Mutating an antibody Fv against a DUF2917 domain-containing protein

The target is a DUF2917 domain-containing protein from Deltaproteobacteria bacterium ADurb.Bin510: MPEIELKRNQVLRLKPGRYQVHSGCLWLTVRGQDLILEAGASCRLKGPVLAQALSATRLSLRPAPGGLRRLSLRVG

The starting antibody Fv, with VH and VL each numbered sequentially: VH: QVQLQQSGAELARPGASVKLSCKATGYTFRHYFMQWVKQRPGQGMEWIGAIYPGLGVGRYTQKFKGKATLTADKSSSTAFMQLRSLASEDSAVYYCARGYDPTIPSPFAYWGQGTTLTVSS VL: QAVVTQESALTTSPGETVTLTCRSSTGAVGEGNYANWVQEKPDHLFTGLIGGTSNRLPGVPARFSGSLIGDKAALTITGAQTEDEAIYFCALQFGLSRVFGGGTKLTVL

The two are predicted to dock like this:
């Protein structure tokens, strides 16, 4: 239910939890990896993660029933 | 196989700009971050930053903000780094590097051969 | 900003075990720094070895291992070989930044 809104280039420390991106795009730095989460993607974060919004982004902590619909992960 | 082919050596004058390239083959270019690293003789290596070619968005170490600009051309699978306002301390070998796939957290798995930049004063 | 420090040079012999270390000026190196190890051979031939402290990349010989030892990251070569003569760099993650050490020149005699 609670949604998080990020402005372009805003950096936020995300606490552990299950996240779903509704719109926008995030650059995550997680466990030494660079990951991209696009709209429609979901992930489970097992620890705190720095996230940078690459565009205006909406995400929520609450997973939809049935889990992931589409996952886009990019590693660099 | 993953290959990163960098542009040839550059000779530049102080105050000029240079644009170095890194052509990627063997993988889907737009899906992987590209790292850039500076190596000066006897001074080790410095991480400059990274670009995500799919969106053309870069991230920079503070020292290189305003000095370096990272861009990417998806149609040619080529990453670029522009260095501006060149000075003698910009003389170095510059590398592009790509991480491994998502199974291993390794941003520096595959490396280009380096481009030597000489700024003559 | 963090400074990452490595031994400048180490000498070993074929068959011996050698450990290279990677220290942070900001405190103990932990799992949250995700140490990376890369090898440089002549001429500017870089190869990734270890990522995320201990994860060996495919194709890297099993004699290479990564770990945390005390308050440092470590690269251990168990049974060093003459072709392991190279410069070894570590890189540590600090927030959104990555910082390389100065490199360790390993000589195998």

All structures and binding changes described here are computed predictions, not laboratory measurements.

Step 1. Against the starting design, VH F33L + VH P102N + VL R98H likely ties on predicted binding. VH Leu33 keeps the phenylalanine's contacts with target Trp27 and Asp34 but gives up Leu35, Ile36 and Gly76. Target Asp34 loses both its salt bridge to VL Arg98 and its hydrogen bond to VH Gln35. Meanwhile, VH Asn102 trades the proline's contact with target Val75 for a backbone hydrogen bond to Gln33, and VH Tyr52 and VL Tyr34 each gain a hydrogen bond. Gains and losses may cancel, though the individual effects cannot be separated. The starting design remains the incumbent.

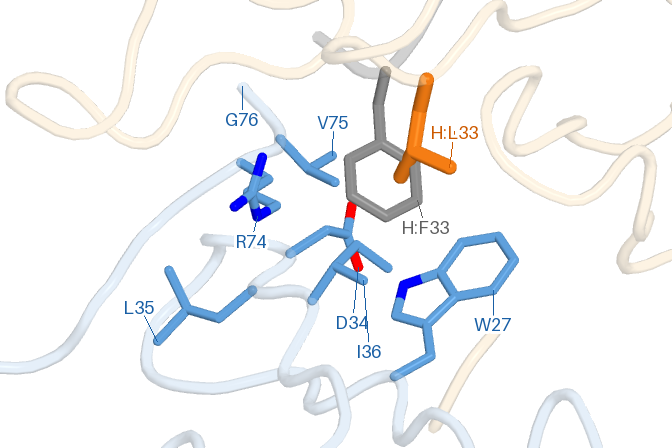
VH F33L among target Trp27, Asp34, Leu35, Ile36 and Gly76, with the old side chain in gray, the new one in orange and target residues in blue. Dashes in these pictures mark polar contacts in a single prediction; the description keeps to bonds found in a majority of the models.

Step 2. The predicted binding call for VH Y52R is a loss. In CDR-H2 of the incumbent, VH Tyr52 lies against target Ile36 and Arg74 and hydrogen-bonds to the latter. The mutant cannot be placed reliably on the target, so its contacts are unknown. One plausible reading is that a flexible, positively charged side chain makes a poor replacement for a ring beside a target arginine. The incumbent stands.

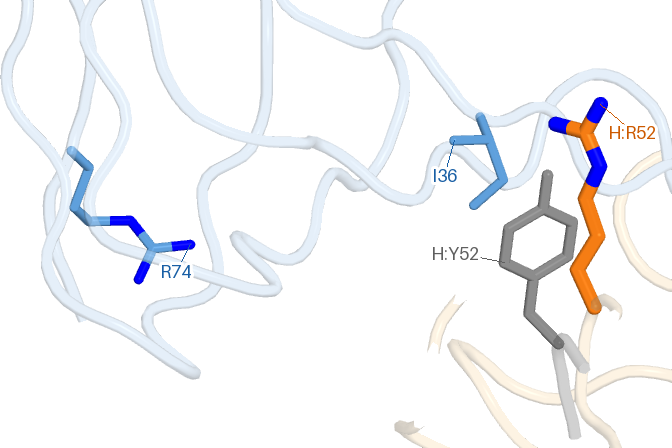
VH Y52R beside target Ile36 and Arg74.

Step 3. VH A50H + VH Y52P + VH R59Y gives a worse predicted binder. All three CDR-H2 positions engage the target in the incumbent. VH Ala50 touches target Trp27, and VH Tyr52 meets target Ile36 and Arg74. VH Arg59 rests against target Trp27, hydrogen-bonds to Thr29 and Gln52, and pairs its charge with Asp34. Again, no dependable model of the mutant complex emerges. Crowding of the tryptophan, a loop strained by proline and the loss of the arginine's polar network could each contribute. None of the mutations is kept.

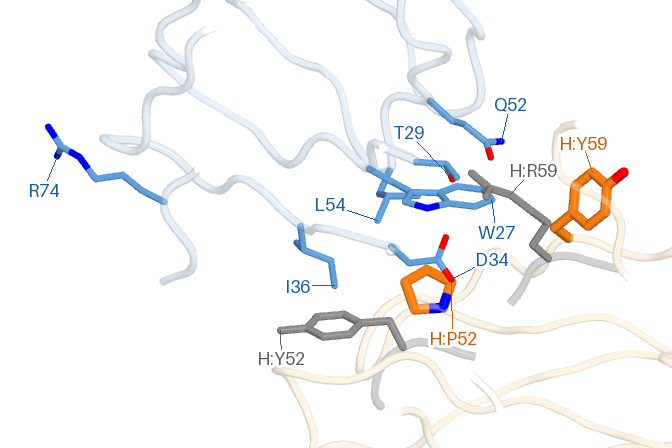
VH R59Y + VH Y52P with target Trp27, Thr29, Asp34, Ile36, Gln52 and Arg74.

Step 4. Modelling VH L55Y suggests better binding to the target. VH Leu55, in CDR-H2, only grazes target Cys25 and Leu54. The tyrosine settles against both, reaches target Ser55 and adds a backbone hydrogen bond to target Arg8. Its neighbours also engage: VH Tyr52 meets target Leu54, VH Val57 meets target Arg8, and VH Gly58 forms a backbone hydrogen bond to target Gln52. The broad ring appears to cover an underused surface and help seat the whole loop. This design becomes the incumbent.

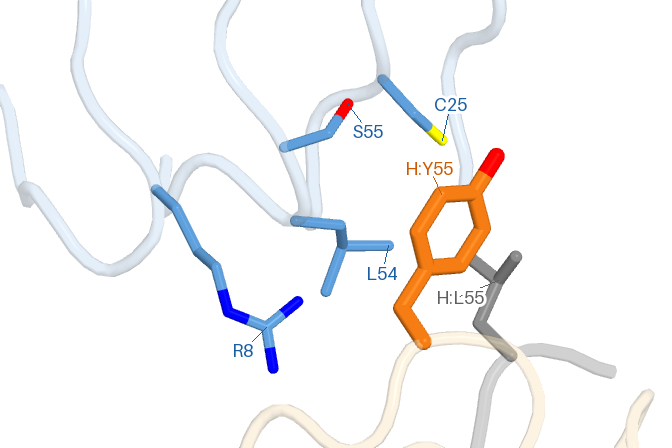
VH L55Y with target Arg8, Cys25, Leu54 and Ser55.

Step 5. Against the incumbent, VH Y100G likely wins on predicted binding. This CDR-H3 position makes only a glancing contact with target Val75, whether it holds tyrosine or glycine. Elsewhere, VH Tyr32 gains contact with target Gly76, while VH Pro102 loses a backbone hydrogen bond to target Gln33 and VH Pro105 leaves target Gly32. These contacts do not explain the gain, though removing a bulky, little-used ring may let the loop relax. The mutation is carried forward with VH L55Y.

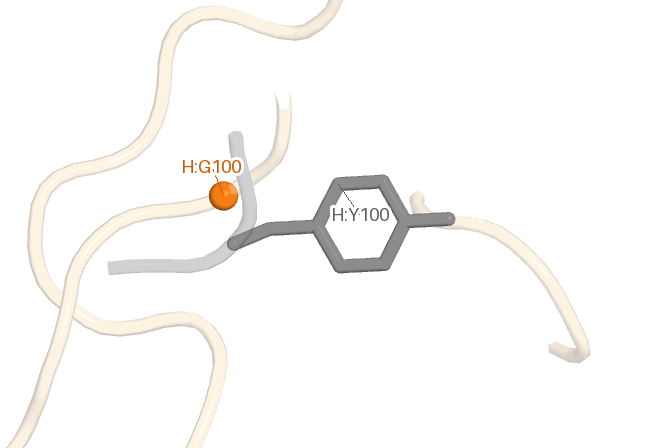
VH Y100G, with no target residue near enough to be drawn.

Step 6. The computed binding call for VH P105N is a loss. VH Pro105, in CDR-H3, sits against target Gln33. The asparagine instead contacts target Gly32 and hydrogen-bonds to its backbone, and VL Tyr34 adds bonds to the backbone of target Arg31 and Gly32. However, VH Gln35 loses its hydrogen bond to target Asp34, VH Ala50 leaves target Trp27, and VH Tyr32 leaves target Gly76. Proline's rigidity may support the wider fit, which extra hydrogen bonds to a target loop apparently cannot replace. The proline stays.

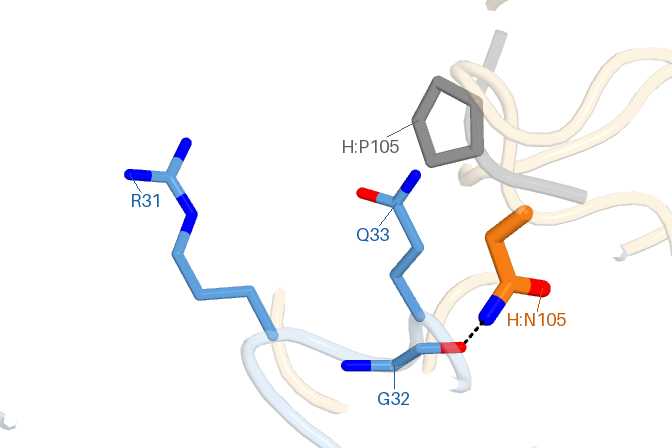
VH P105N next to target Arg31, Gly32 and Gln33.

Step 7. VH F33I is expected to make a worse binder. Isoleucine at this CDR-H1 position keeps the contacts with target Trp27, Asp34 and Ile36 but does not reach Gly76. VH Tyr52 and VH Arg59 gain interactions with target Trp27, yet VH Tyr52 loses its bond to target Arg74 and VH Val57 leaves target Arg8. A short, beta-branched side chain probably fits these strands less well than a flat ring. Since leucine is part of the tie in step 1, aromaticity may not be essential. The incumbent keeps VH Phe33.

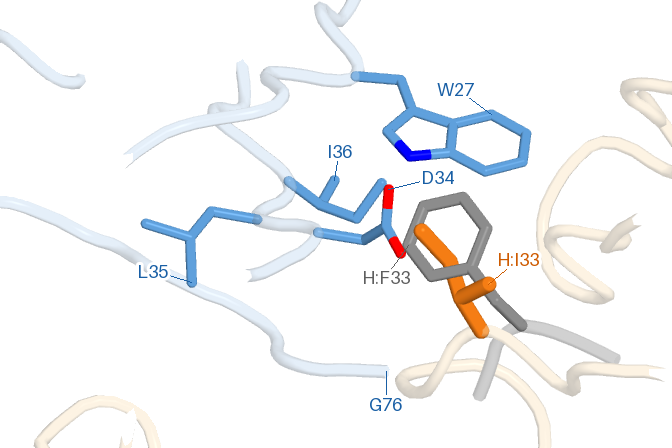
VH F33I with target Trp27, Asp34, Leu35, Ile36 and Gly76.

Step 8. Modelling VH Y55E suggests poorer binding to the target. Glutamate still touches target Cys25 and Leu54, but it lacks the tyrosine's contact with Ser55 and backbone hydrogen bond to Arg8. VH Val57 also parts from target Arg8 and Trp27, and VH Tyr52 loses its bond to target Arg74. No salt bridge forms with target Arg8, so the carboxylate probably pays for lying on a largely nonpolar patch without any compensation. VH Tyr55 is retained.

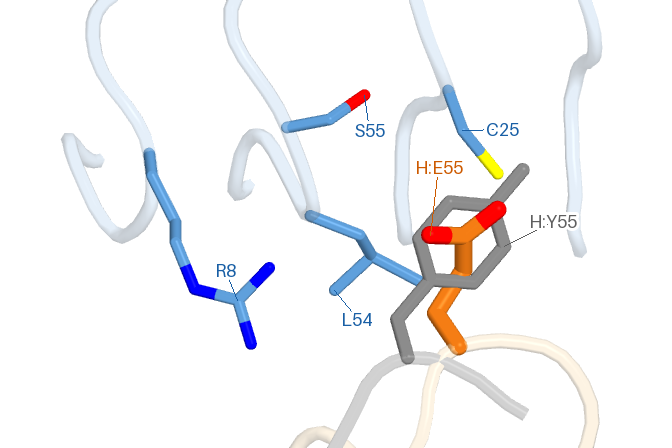
VH Y55E with target Arg8, Cys25, Leu54 and Ser55.

Step 9. Against the incumbent, VH Y52F + VL L96P + VL R98K likely loses on predicted binding. VH Phe52 keeps contact with target Ile36 and Leu54 and touches Arg74, but has no hydroxyl with which to hydrogen-bond to it. VL Pro96 preserves the leucine's contact with target Leu50 and adds Thr29. VL Lys98 maintains the salt bridge to target Asp34, although VH Gln35 loses its bond to that aspartate. Weaker polar pairing or a reshaped CDR-L3 could be responsible, and no single mutation can be blamed. All three are dropped.

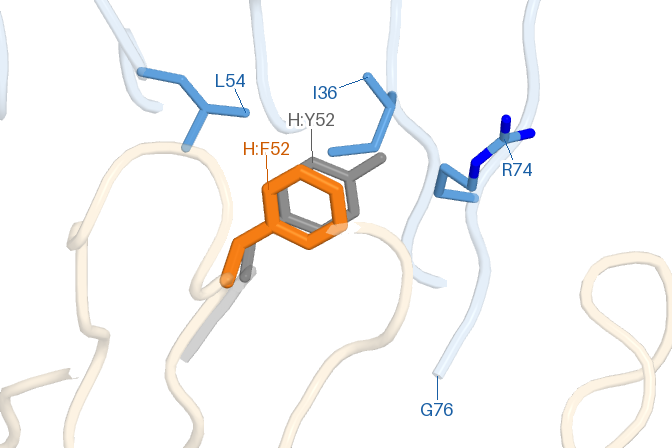
VH Y52F with target Ile36, Leu54, Arg74 and Gly76.

Step 10. The predicted binding call for VH Y52R, now alongside VH Tyr55 and VH Gly100, is a loss. This time the mutant's contacts can be read. The arginine keeps only target Ile36, giving up the tyrosine's contact with Leu54 and its hydrogen bond to Arg74. VH Tyr32 and VH Phe33 both leave target Gly76, and VH Tyr55 exchanges target Ser55 for a hydrogen bond to Glu38. Together with step 2, this suggests that a long cation is unwelcome near target Arg74. The incumbent is unchanged.

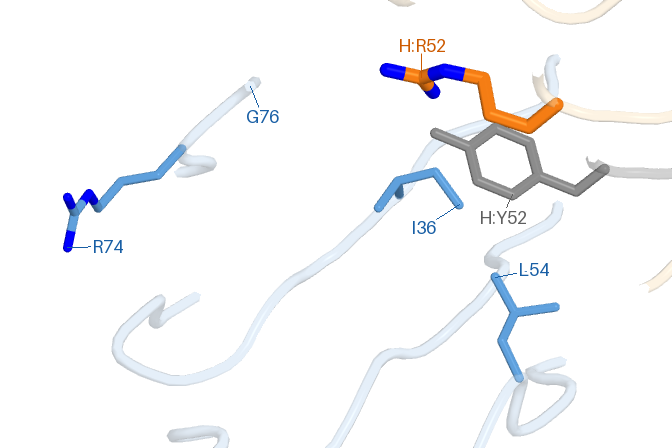
VH Y52R with target Ile36, Leu54, Arg74 and Gly76.

Step 11. VH R59K gives a far worse predicted binder. Like arginine, lysine lies against target Trp27 and hydrogen-bonds to Thr29, but the bond to target Gln52 disappears. Because the charge is conserved, the large penalty points to geometry. Arginine's flat guanidinium group can donate hydrogen bonds to separate partners while resting on an aromatic ring, an arrangement that lysine's single amino group probably cannot reproduce. VH Arg59 stays.

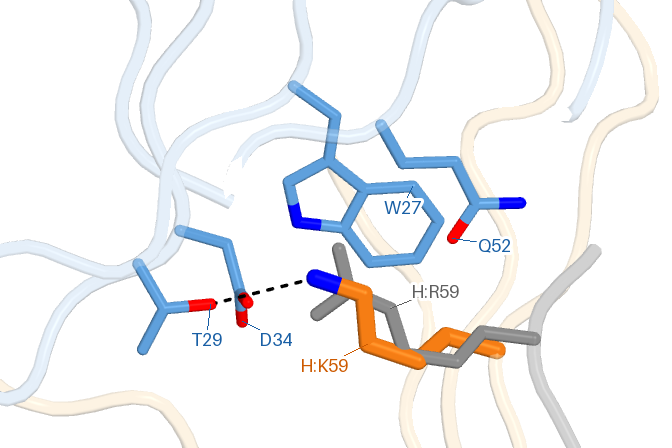
VH R59K with target Trp27, Thr29, Asp34 and Gln52.

Step 12. Modelling VH Y52H suggests better binding to the target. Histidine keeps the contact with target Leu54 and gains Gly76, while giving up Ile36 and the hydrogen bond to Arg74, which evidently is dispensable. VH His31 now forms a backbone-to-backbone hydrogen bond with target Gly76, VH Tyr32 shifts from target Gly76 to Val75, and VH Asp101 gains a backbone hydrogen bond to target Gln33. The smaller ring may leave room for the end of the target chain to settle against CDR-H1. The mutation joins the incumbent.

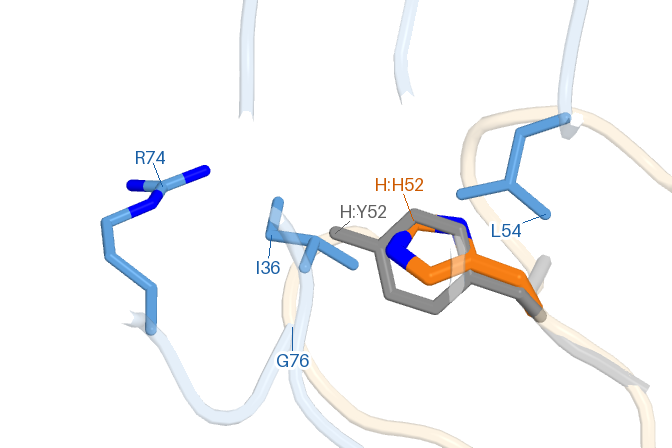
VH Y52H with target Ile36, Leu54, Arg74 and Gly76.

Step 13. Against the incumbent, VH A109G + VL G95E + VL S97G likely wins on predicted binding. VL Gly95, in CDR-L3, only brushes target Thr29 and Leu50, whereas the glutamate lies along target Arg13 and forms a salt bridge with it. Neither VH position 109 nor VL position 97 has a consistent target contact before or after. VL Gln93 gains contact with target Gly32, while VH His52 leaves target Gly76, VH Arg59 loses a salt bridge to target Asp34, and VH Ile104 loses a backbone hydrogen bond to target Gln33. The new charge pair is an attractive explanation, but the two new glycines may also alter the loops. All three mutations are carried forward.

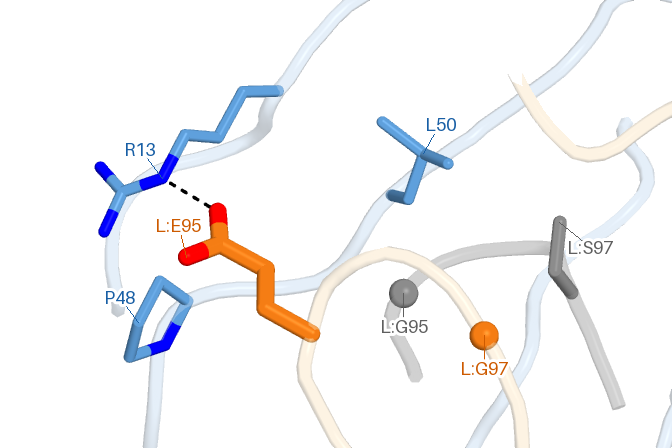
VL G95E + VL S97G with target Arg13, Pro48 and Leu50.

Step 14. The computed binding call for VL Y34R is a large loss. Both side chains at this CDR-L1 position contact target Arg31 and Gly32, and the only interaction lost is the hydrogen bond between VH Gln35 and target Asp34. That hardly explains the size of the drop. Replacing a neutral ring with a positive charge beside target Arg31 may introduce repulsion even though contact persists. The incumbent keeps VL Tyr34.

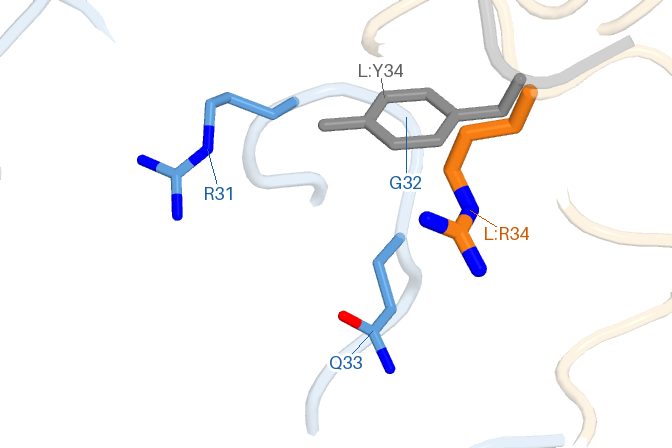
VL Y34R near target Arg31, Gly32 and Gln33, with the old binder laid onto the new pose.

Step 15. VH D101V is expected to make a far worse binder. VH Asp101 has only marginal contact with target Gln33 and Val75, and the valine has no lasting contact at all. Elsewhere, VH Gln35 loses its bond to target Asp34 and VH Tyr55 leaves target Ser55. Direct contacts do not account for so large an effect. The aspartate may instead support the shape of CDR-H3 or a favorable local charge. The mutation is discarded.

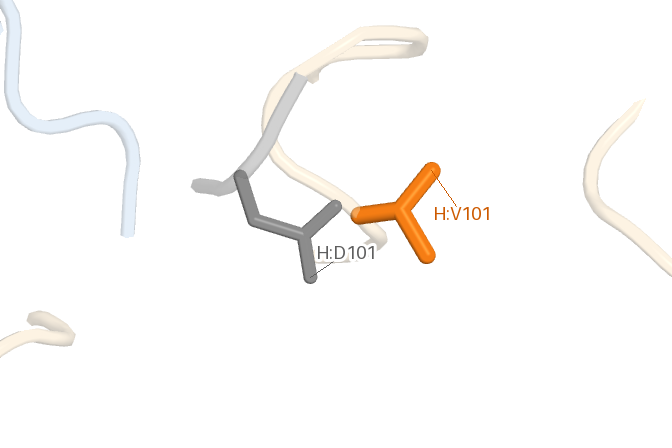
VH D101V, with the old binder laid onto the new pose and no target residue near enough to be drawn.

The best design overall is the incumbent from step 13, which carries VH L55Y + VH Y100G + VH Y52H + VH A109G + VL G95E + VL S97G. It is predicted to bind far better than the starting design, and its interface is modelled with confidence.

Its sequence is: VH: QVQLQQSGAELARPGASVKLSCKATGYTFRHYFMQWVKQRPGQGMEWIGAIHPGYGVGRYTQKFKGKATLTADKSSSTAFMQLRSLASEDSAVYYCARGGDPTIPSPFGYWGQGTTLTVSS VL: QAVVTQESALTTSPGETVTLTCRSSTGAVGEGNYANWVQEKPDHLFTGLIGGTSNRLPGVPARFSGSLIGDKAALTITGAQTEDEAIYFCALQFELGRVFGGGTKLTVL

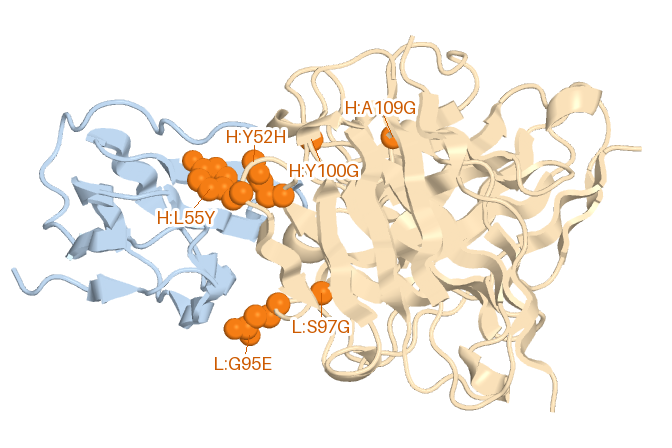
The whole final complex, with the target in pale blue, the binder in pale orange and the side chains that differ from the start as orange spheres.

The predictions favor a binder that surrounds target Trp27 and supplies polar partners to the strands around it. VH Phe33, VH Ala50, VH Val57 and VH Arg59 enclose the tryptophan. VH position 33 does better with phenylalanine than with isoleucine, and VH position 59 calls for an arginine spanning target Thr29 and Gln52. Target Asp34 is met by a positive charge at VL Arg98 and a hydrogen bond from VH Gln35. That bond disappears in several losses, but also in the tie.

Around this centre, the predictions favor tyrosine at VH position 55 over target Cys25, Leu54 and Ser55, a compact histidine ring at VH position 52, and tyrosine at VL position 34 against target Arg31 and Gly32. Glutamate at VL position 95, facing target Arg13, is favored in combination with glycines at VH position 109 and VL position 97. In CDR-H3, VH Gly100, VH Asp101 and VH Pro105 are preferred despite little direct contact.

The changes to avoid, on these predictions, are arginine at VH position 52 or VL position 34, each near a target arginine, and a carboxylate at VH position 55. Lysine at VH position 59 and valine at VH position 101 are also costly, so neither a conserved charge nor a scarcity of contacts makes a mutation safe.